Designing a minibinder for a Natronococcus pandeyae protein

The target is the halobacterial output domain-containing protein of Natronococcus pandeyae.

Target sequence: MMSVKLRETADNKWYFTITEPPPSIAVIEAIVFVSDQDSLDMEPLAEVIDPDAIDQLLCCDDTVMVSFSWQKHGVEISGSDEIVISKKEYDRSDPVSADEDVA

Starting binder sequence: SEKYMKELYEKAKKFLSVKGVDLKNERILEILVRLIVSFLRRFNLSPDEVLSKMKVIKEGNIIYFIFDDIVLTLIEKEEN

Computed backbone of the complex, before any changes:
Amino acid sequence: MMSVKLRETADNKWYFTITEPPPSIAVIEAIVFVSDQDSLDMEPLAEVIDPDAIDQLLCCDDTVMVSFSWQKHGVEISGSDEIVISKKEYDRSDPVSADEDVA
Amino acid sequence: SEKYMKELYEKAKKFLSVKGVDLKNERILEILVRLIVSFLRRFNLSPDEVLSKMKVIKEGNIIYFIFDDIVLTLIEKEEN
């Protein structure tokens, strides 16, 4: 039973559609998918961010986005619709400078 | 404890007002207060310490609330 469906992958990013609320469960499943870990072996999400609070916030207004780091990945959650998982920057330290859109 | 939460809510409103942010959705403000409470417990900080470390940045229609590595982004709906 999956709360997310992979839509696209590109350059260390995985884009998921949330198919079943709540977003906090969807995030766990997305990270398990990307990292191929057993969820029982991962640090609890609650040690990073209050999962009940983010669920209520994201379900309250679909213009809300939450991002944080967990399990060595960047996590971005947009409303109750989409999750983007990104690999942390250590193996891609210079690709951002090639974009030059921020500096 | 109900009194404590009400006081924290008012502190958060004042904090946002000082930063020039007027959240139209009171439900979002209430949930922000709950996140602040979780940060108090996680980092063993007072409400004033959490609020002093929280950054608020407004770029056009986007408002960022930043604490540690956690970023909450609100995108204000536009007429466009």
């Amino acid at each position: 039973m999956m709360s997310v469906k992979l839509r696209e992958t590109a350059d260390n990013k995985w884009y998921f559609t949330i198919t079943e609320p709540p977003p906090s469960i969807a995030v766990i499943e997305a990270i398990v998918f990307v990292s191929d870990q057993d969820s029982l072996d991962m640090e609890p999400l609650a040690e990073v961010i209050d999962p009940d609070a983010i669920d209520q916030l994201l379900c309250c207004d679909d213009t809300v986005m939450v991002s944080f780091s967990w399990q060595k990945h960047g996590v971005e959650i947009s409303g109750s619709d989409e999750i983007v998982i990104s690999k942390k920057e250590y193996d891609r330290s210079d690709p951002v400078s090639a974009d030059e859109d921020v500096a | 404890s109900e009194k404590y939460m009400k006081e924290l809510y008012e502190k958060a409103k004042k904090f946002l007002s000082v930063k020039g942010v007027d959240l139209k959705n009171e439900r979002i403000l209430e949930i922000l207060v709950r996140l602040i409470v979780s940060f108090l417990r996680r980092f063993n900080l007072s409400p004033d310490e959490v609020l002093s470390k929280m950054k608020v940045i407004k770029e056009g229609n986007i408002i960022y609330f930043i604490f540690d590595d956690i970023v909450l982004t609100l995108i204000e709906k536009e007429e466009n």

All structures and binding effects described here are predicted by computation, and none has been measured in an experiment.

What happens when the starting binder receives the swaps I31A+I70V?

Prediction: Binding gets a large boost. On the binder's second helix, Ala31 touches the same target residues as isoleucine did: Ala53, Gln56 and Leu57. On its third strand, Val70 only grazes target Ile49, which isoleucine rested against. Smaller side chains may let the binder settle closer, though neither swap can be credited alone. This variant becomes the template, the best design so far.

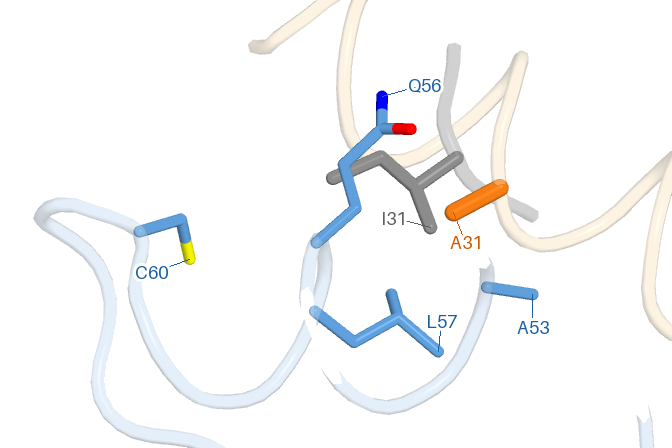
I31A near target Ala53, Gln56, Leu57 and Cys60, with the old side chain gray, the new one orange and target residues blue. Each close-up shows one of several predicted models, with close polar atoms joined by dashes; some don't hold up in repeat predictions, and the text doesn't count them.

What does V70A+E76H do to the template?

Prediction: These swaps diminish binding sharply, and the template stays. Binder position 70 loses its light contact with target Ile49, Ser67 and Phe68, while loop residue His76 just brushes target Thr63 and Val64. The binder shifts, and its Asp69 loses its hydrogen bonds to target Ser69. Alanine may be too small to steady this end of the strand.

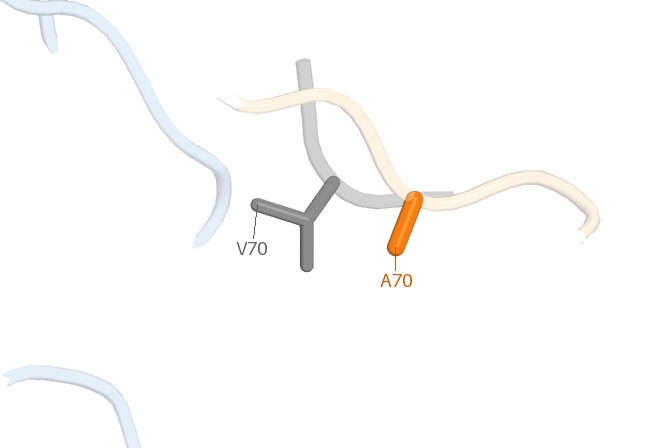
V70A, with the old binder overlaid on the new pose and no target residue near enough to draw.

How does L72I fare?

Prediction: It boosts binding. Binder position 72, on the third strand, lies against target Leu57 before and after, so the contacts do not explain the gain. Isoleucine branches close to the backbone and generally suits strands, which may help. This variant is the new template.

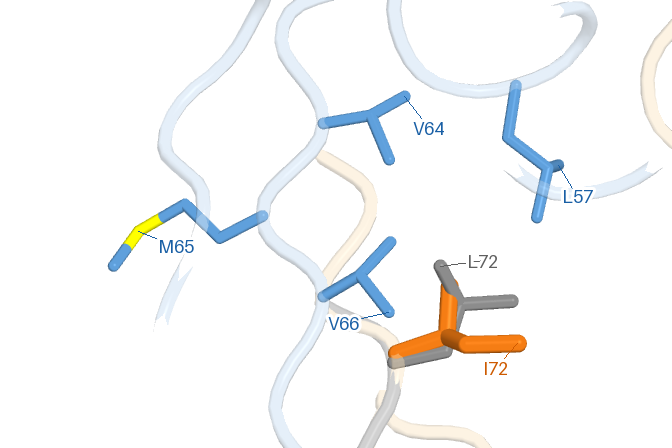
L72I with target Leu57, Val64, Met65 and Val66.

What follows from V71T+T73I?

Prediction: Binding is essentially unchanged, so neither swap is kept. Binder positions 71 and 73 still form backbone hydrogen bonds with target Ser67 and Met65, respectively. Such pairing between strands needs no particular side chain, and valine, threonine and isoleucine all sit comfortably in strands.

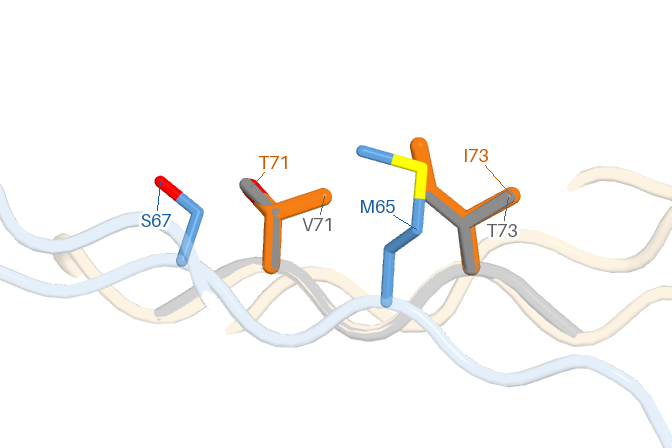
V71T+T73I beside target Met65 and Ser67.

What is the effect of A31V+R42E+V70M?

Prediction: Binding is greatly diminished, and the variant is dropped. Binder Val31 keeps target Leu57 but loses Ala53 and Gln56. On the same helix, Glu42 retains arginine's bond to the target Val48 backbone and adds Glu47, bringing two acidic residues together. Binder Met70 reaches target Phe68 as well as Ile49. The pose moves, and binder Ile28 leaves target Leu57 and Cys60. Crowding, charge repulsion or both could be responsible.

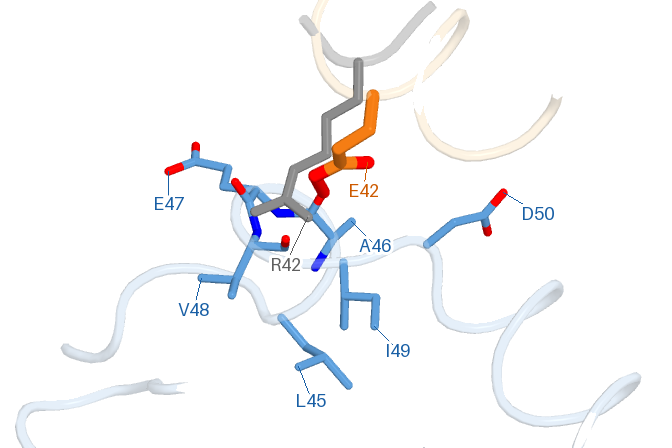
R42E near target Leu45 through Asp50, with the old binder overlaid on the new pose.

What does T73I do alone?

Prediction: It makes no appreciable difference to binding. Binder Ile73 preserves the backbone bond to target Met65 and also leans against that residue. The added nonpolar contact brings no clear benefit, and the template keeps threonine.

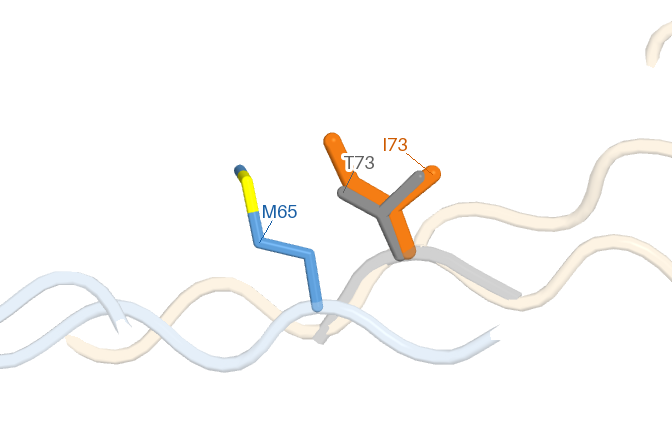
T73I next to target Met65.

How does the binder respond to A31S+R42G+I72P?

Prediction: The combination diminishes binding and is set aside. Binder Ser31 hydrogen-bonds to target Gln56 but gives up Ala53. Binder Gly42 loses target Val48, binder Pro72 loses target Leu57, and the pose shifts. Glycine tends to loosen helices and proline disrupts strands, so the cost could lie in the fold as well as the lost contacts.

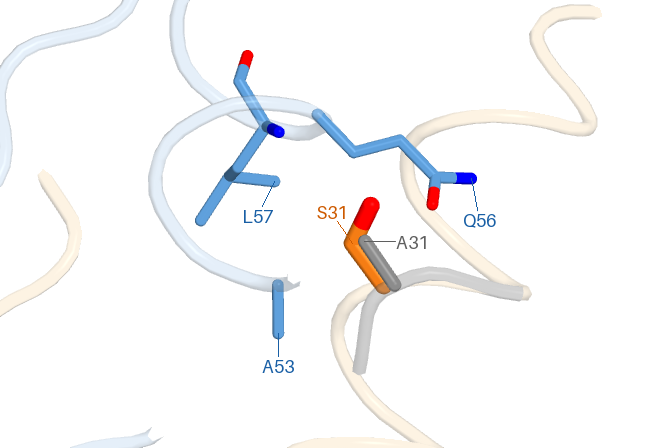
A31S with target Ala53, Gln56 and Leu57.

What comes of L29M?

Prediction: Binding stays about level, and the template is unchanged. Neither leucine nor methionine at this position on the binder's second helix makes lasting contact with the target. Loop residue Lys77 of the binder picks up target Asp61, without evident benefit.

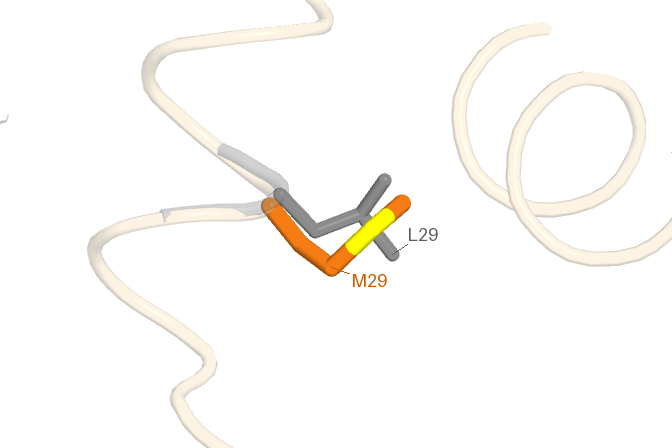
L29M, with no target residue near enough to draw.

What about A31L+L74F?

Prediction: This pair diminishes binding and is not retained. Binder Leu31 still meets target Gln56 and Leu57 but no longer Ala53. On the binder strand, Phe74 contacts target Val64, whereas leucine contacted Asp62. Binder Arg27 and Glu30 both lose their hydrogen bonds to target Gln56, suggesting that extra bulk disturbs the seating of the helix.

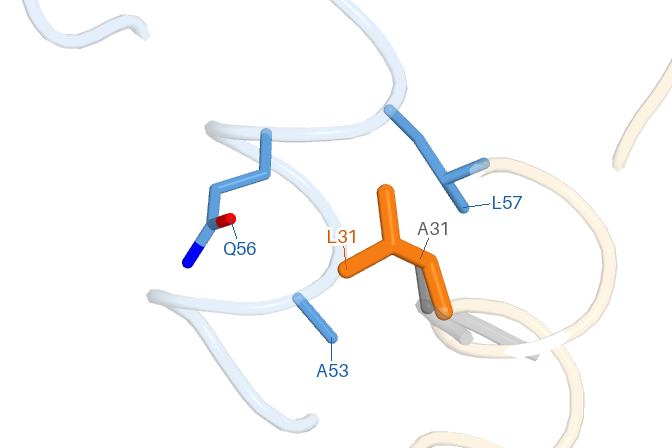
A31L beside target Ala53, Gln56 and Leu57.

Where does R27E+S38Y+K77A lead?

Prediction: Binding is diminished, so the template stands. On the binder helix, Tyr38 hydrogen-bonds to the target backbone from Ala46 to Ile49, where serine only skimmed Asp50. Binder Glu27 keeps the backbone bond to target Gln56, but binder Ala77 loses the one to target Asp62. The salt bridge from binder Arg34 to target Asp50 also disappears. Removing two positive charges and adding a negative one may suit this acidic surface poorly, despite tyrosine's new contacts.

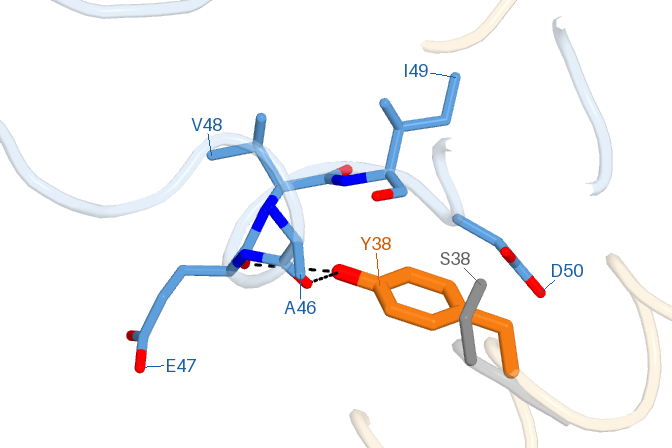
S38Y with target Ala46 through Asp50.

What results from I28K+A31I+V70I?

Prediction: Binding is heavily diminished, and the variant is discarded. On the binder helix, Lys28 trades nonpolar contact with target Leu57 and Cys60 for a salt bridge to Asp61. Binder Ile31 misses target Ala53, and binder Ile70 only grazes Ile49. Binder Arg27 and Glu30 lose target Gln56, and binder Arg34 loses its bridge to target Asp52. Restoring both starting isoleucines plausibly undoes the earlier gain, though lysine may share the blame.

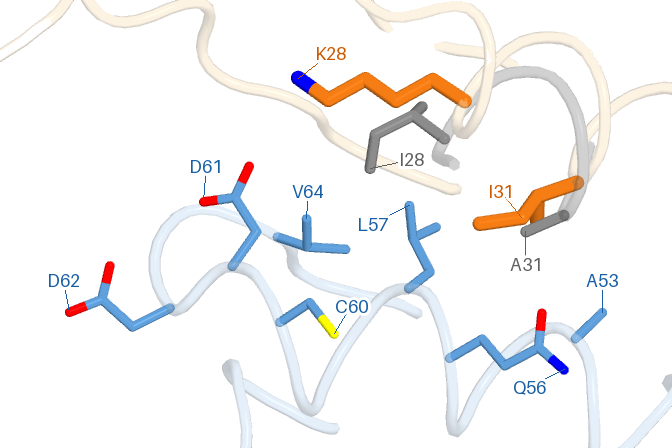
I28K+A31I near target Ala53, Gln56, Leu57, Cys60, Asp61, Asp62 and Val64.

What does R41K+V71T do?

Prediction: Binding holds roughly steady, and neither swap is adopted. Binder position 41, on the second helix, remains positive and has no stable target contact. Binder Thr71 pairs with the backbone of target Ser67 just as valine does.

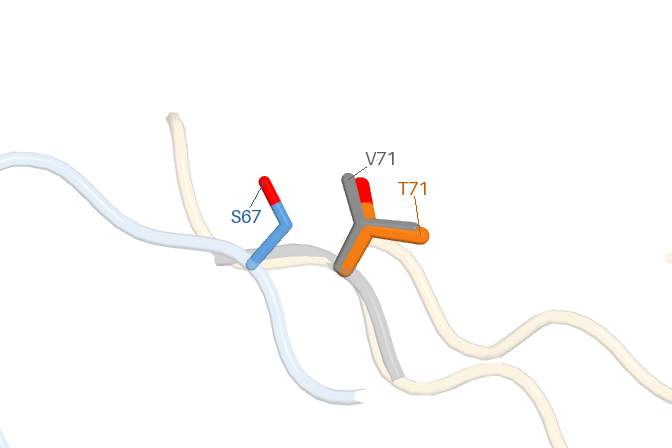
V71T alongside target Ser67.

How does I28Y+A31L+V70W turn out?

Prediction: It diminishes binding by a wide margin, leaving the template in place. Binder Tyr28 keeps target Leu57, loses Cys60, and reaches Asp61 and Val64. Binder Trp70 spreads beyond target Ile49 to Val48, Val66 and Phe68. Yet binder Leu31 loses target Ala53, and the helix again gives up hydrogen bonds to target Gln56 and the salt bridge to Asp52. The bulky side chains may prop the helix out of position.

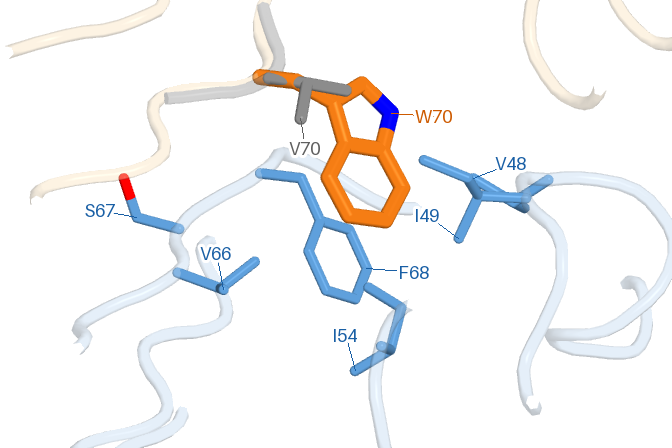
V70W among target Val48, Ile49, Ile54, Val66, Ser67 and Phe68.

What happens with I28K+R42F?

Prediction: These swaps diminish binding and go no further. Binder Lys28 again exchanges target Leu57 and Cys60 for a salt bridge to Asp61. Binder Phe42 lies along target Ala46 through Asp50, but cannot make arginine's hydrogen bond to the Val48 backbone. The new contacts apparently fail to repay the loss of a nonpolar anchor and a hydrogen bond.

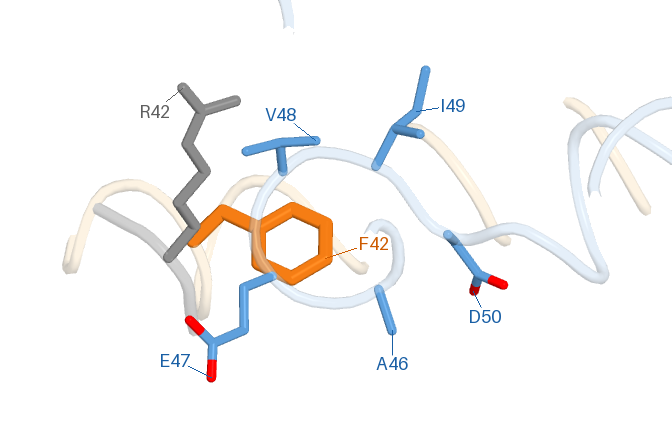
R42F against target Ala46 through Asp50.

What is the outcome of L40A+V71T+T73I?

Prediction: Binding is boosted, and this variant becomes the template. Binder Thr71 and Ile73 maintain the backbone bonds to target Ser67 and Met65. Those two swaps made no difference earlier on the same template, which points to L40A, at least in their company. Position 40, on the binder's second helix, has no steady target contact before or after, so any effect is probably indirect. Binder Lys77 gains contact with target Asp61, but it also did so with L29M, to no advantage.

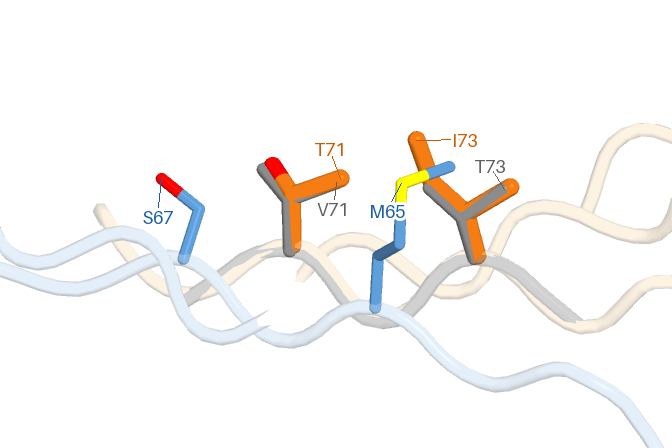
V71T+T73I with target Met65 and Ser67.

What does I72V do?

Prediction: Binding is much the same, and the template keeps isoleucine. Binder Val72 still rests against target Leu57 and also touches Val66. Both side chains are nonpolar and branch near the backbone, which may be what this strand position needs.

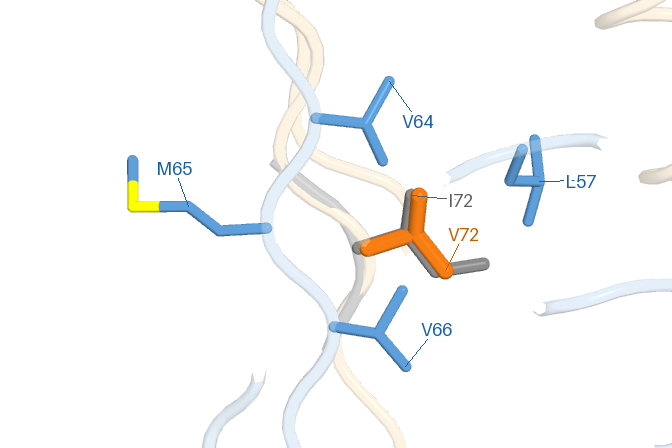
I72V near target Leu57, Val64, Met65 and Val66.

How does R27I fare?

Prediction: Binding hardly changes, and the swap is not kept. Binder Arg27 lies against target Gln56 and bonds to it through the binder backbone, whereas isoleucine only brushes it. Binder Glu30 loses its bond to Gln56 too. These bonds thus seem dispensable, and their loss in earlier variants may have been a symptom of poor fit.

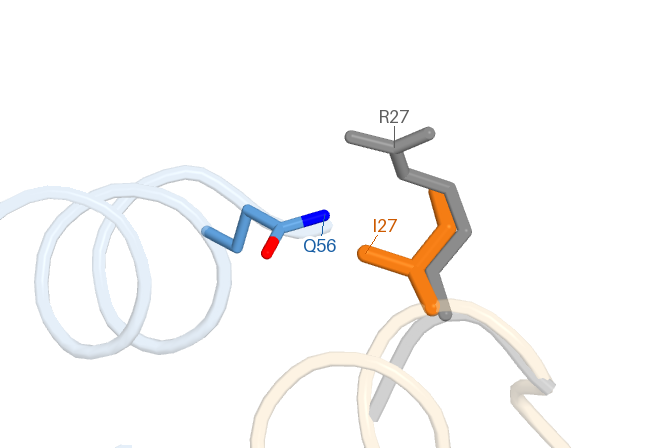
R27I beside target Gln56.

The best design overall carries I31A+L40A+I70V+V71T+L72I+T73I. It is predicted to boost binding greatly over the starting binder, and its interface is modelled with confidence.

Final binder sequence: SEKYMKELYEKAKKFLSVKGVDLKNERILEALVRLIVSFARRFNLSPDEVLSKMKVIKEGNIIYFIFDDVTIILIEKEEN

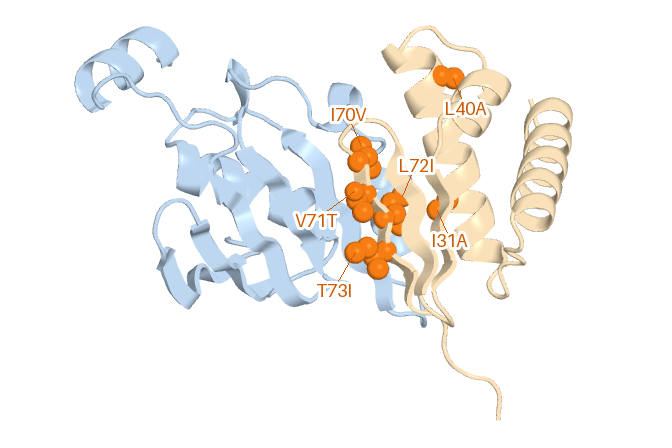
The final complex, with the target pale blue, the binder pale orange and side chains that differ from the start as orange spheres.

For this target, the predictions favor a helix seated against target Ala53, Gln56 and Leu57, together with a strand whose positions 71, 73 and 75 pair with the backbone of target Ser67, Met65 and Thr63. On the helix, they favor a small, nonpolar alanine at binder position 31, isoleucine at 28 against target Leu57 and Cys60, and alanine at 40, away from the interface. The best design also retains Leu35 against target Ile49 and Ala53, Arg34 bridging to target Asp50 and Asp52, and Arg42 bonding to the target Val48 backbone.

On the strand, the predictions favor valine at binder position 70, beside target Ile49, and isoleucine or valine at 72, against target Leu57. Position 71 accepts valine or threonine, and 73 threonine or isoleucine. They argue against larger side chains at 31 and 70, alanine at 70, lysine or tyrosine at 28, replacing Arg42, proline in the strand, and added negative charge near the target's acidic residues. These cautions come from combined swaps, so each is tentative. Across the variants, compact side chains that fit appear more valuable than large ones that touch more of the target.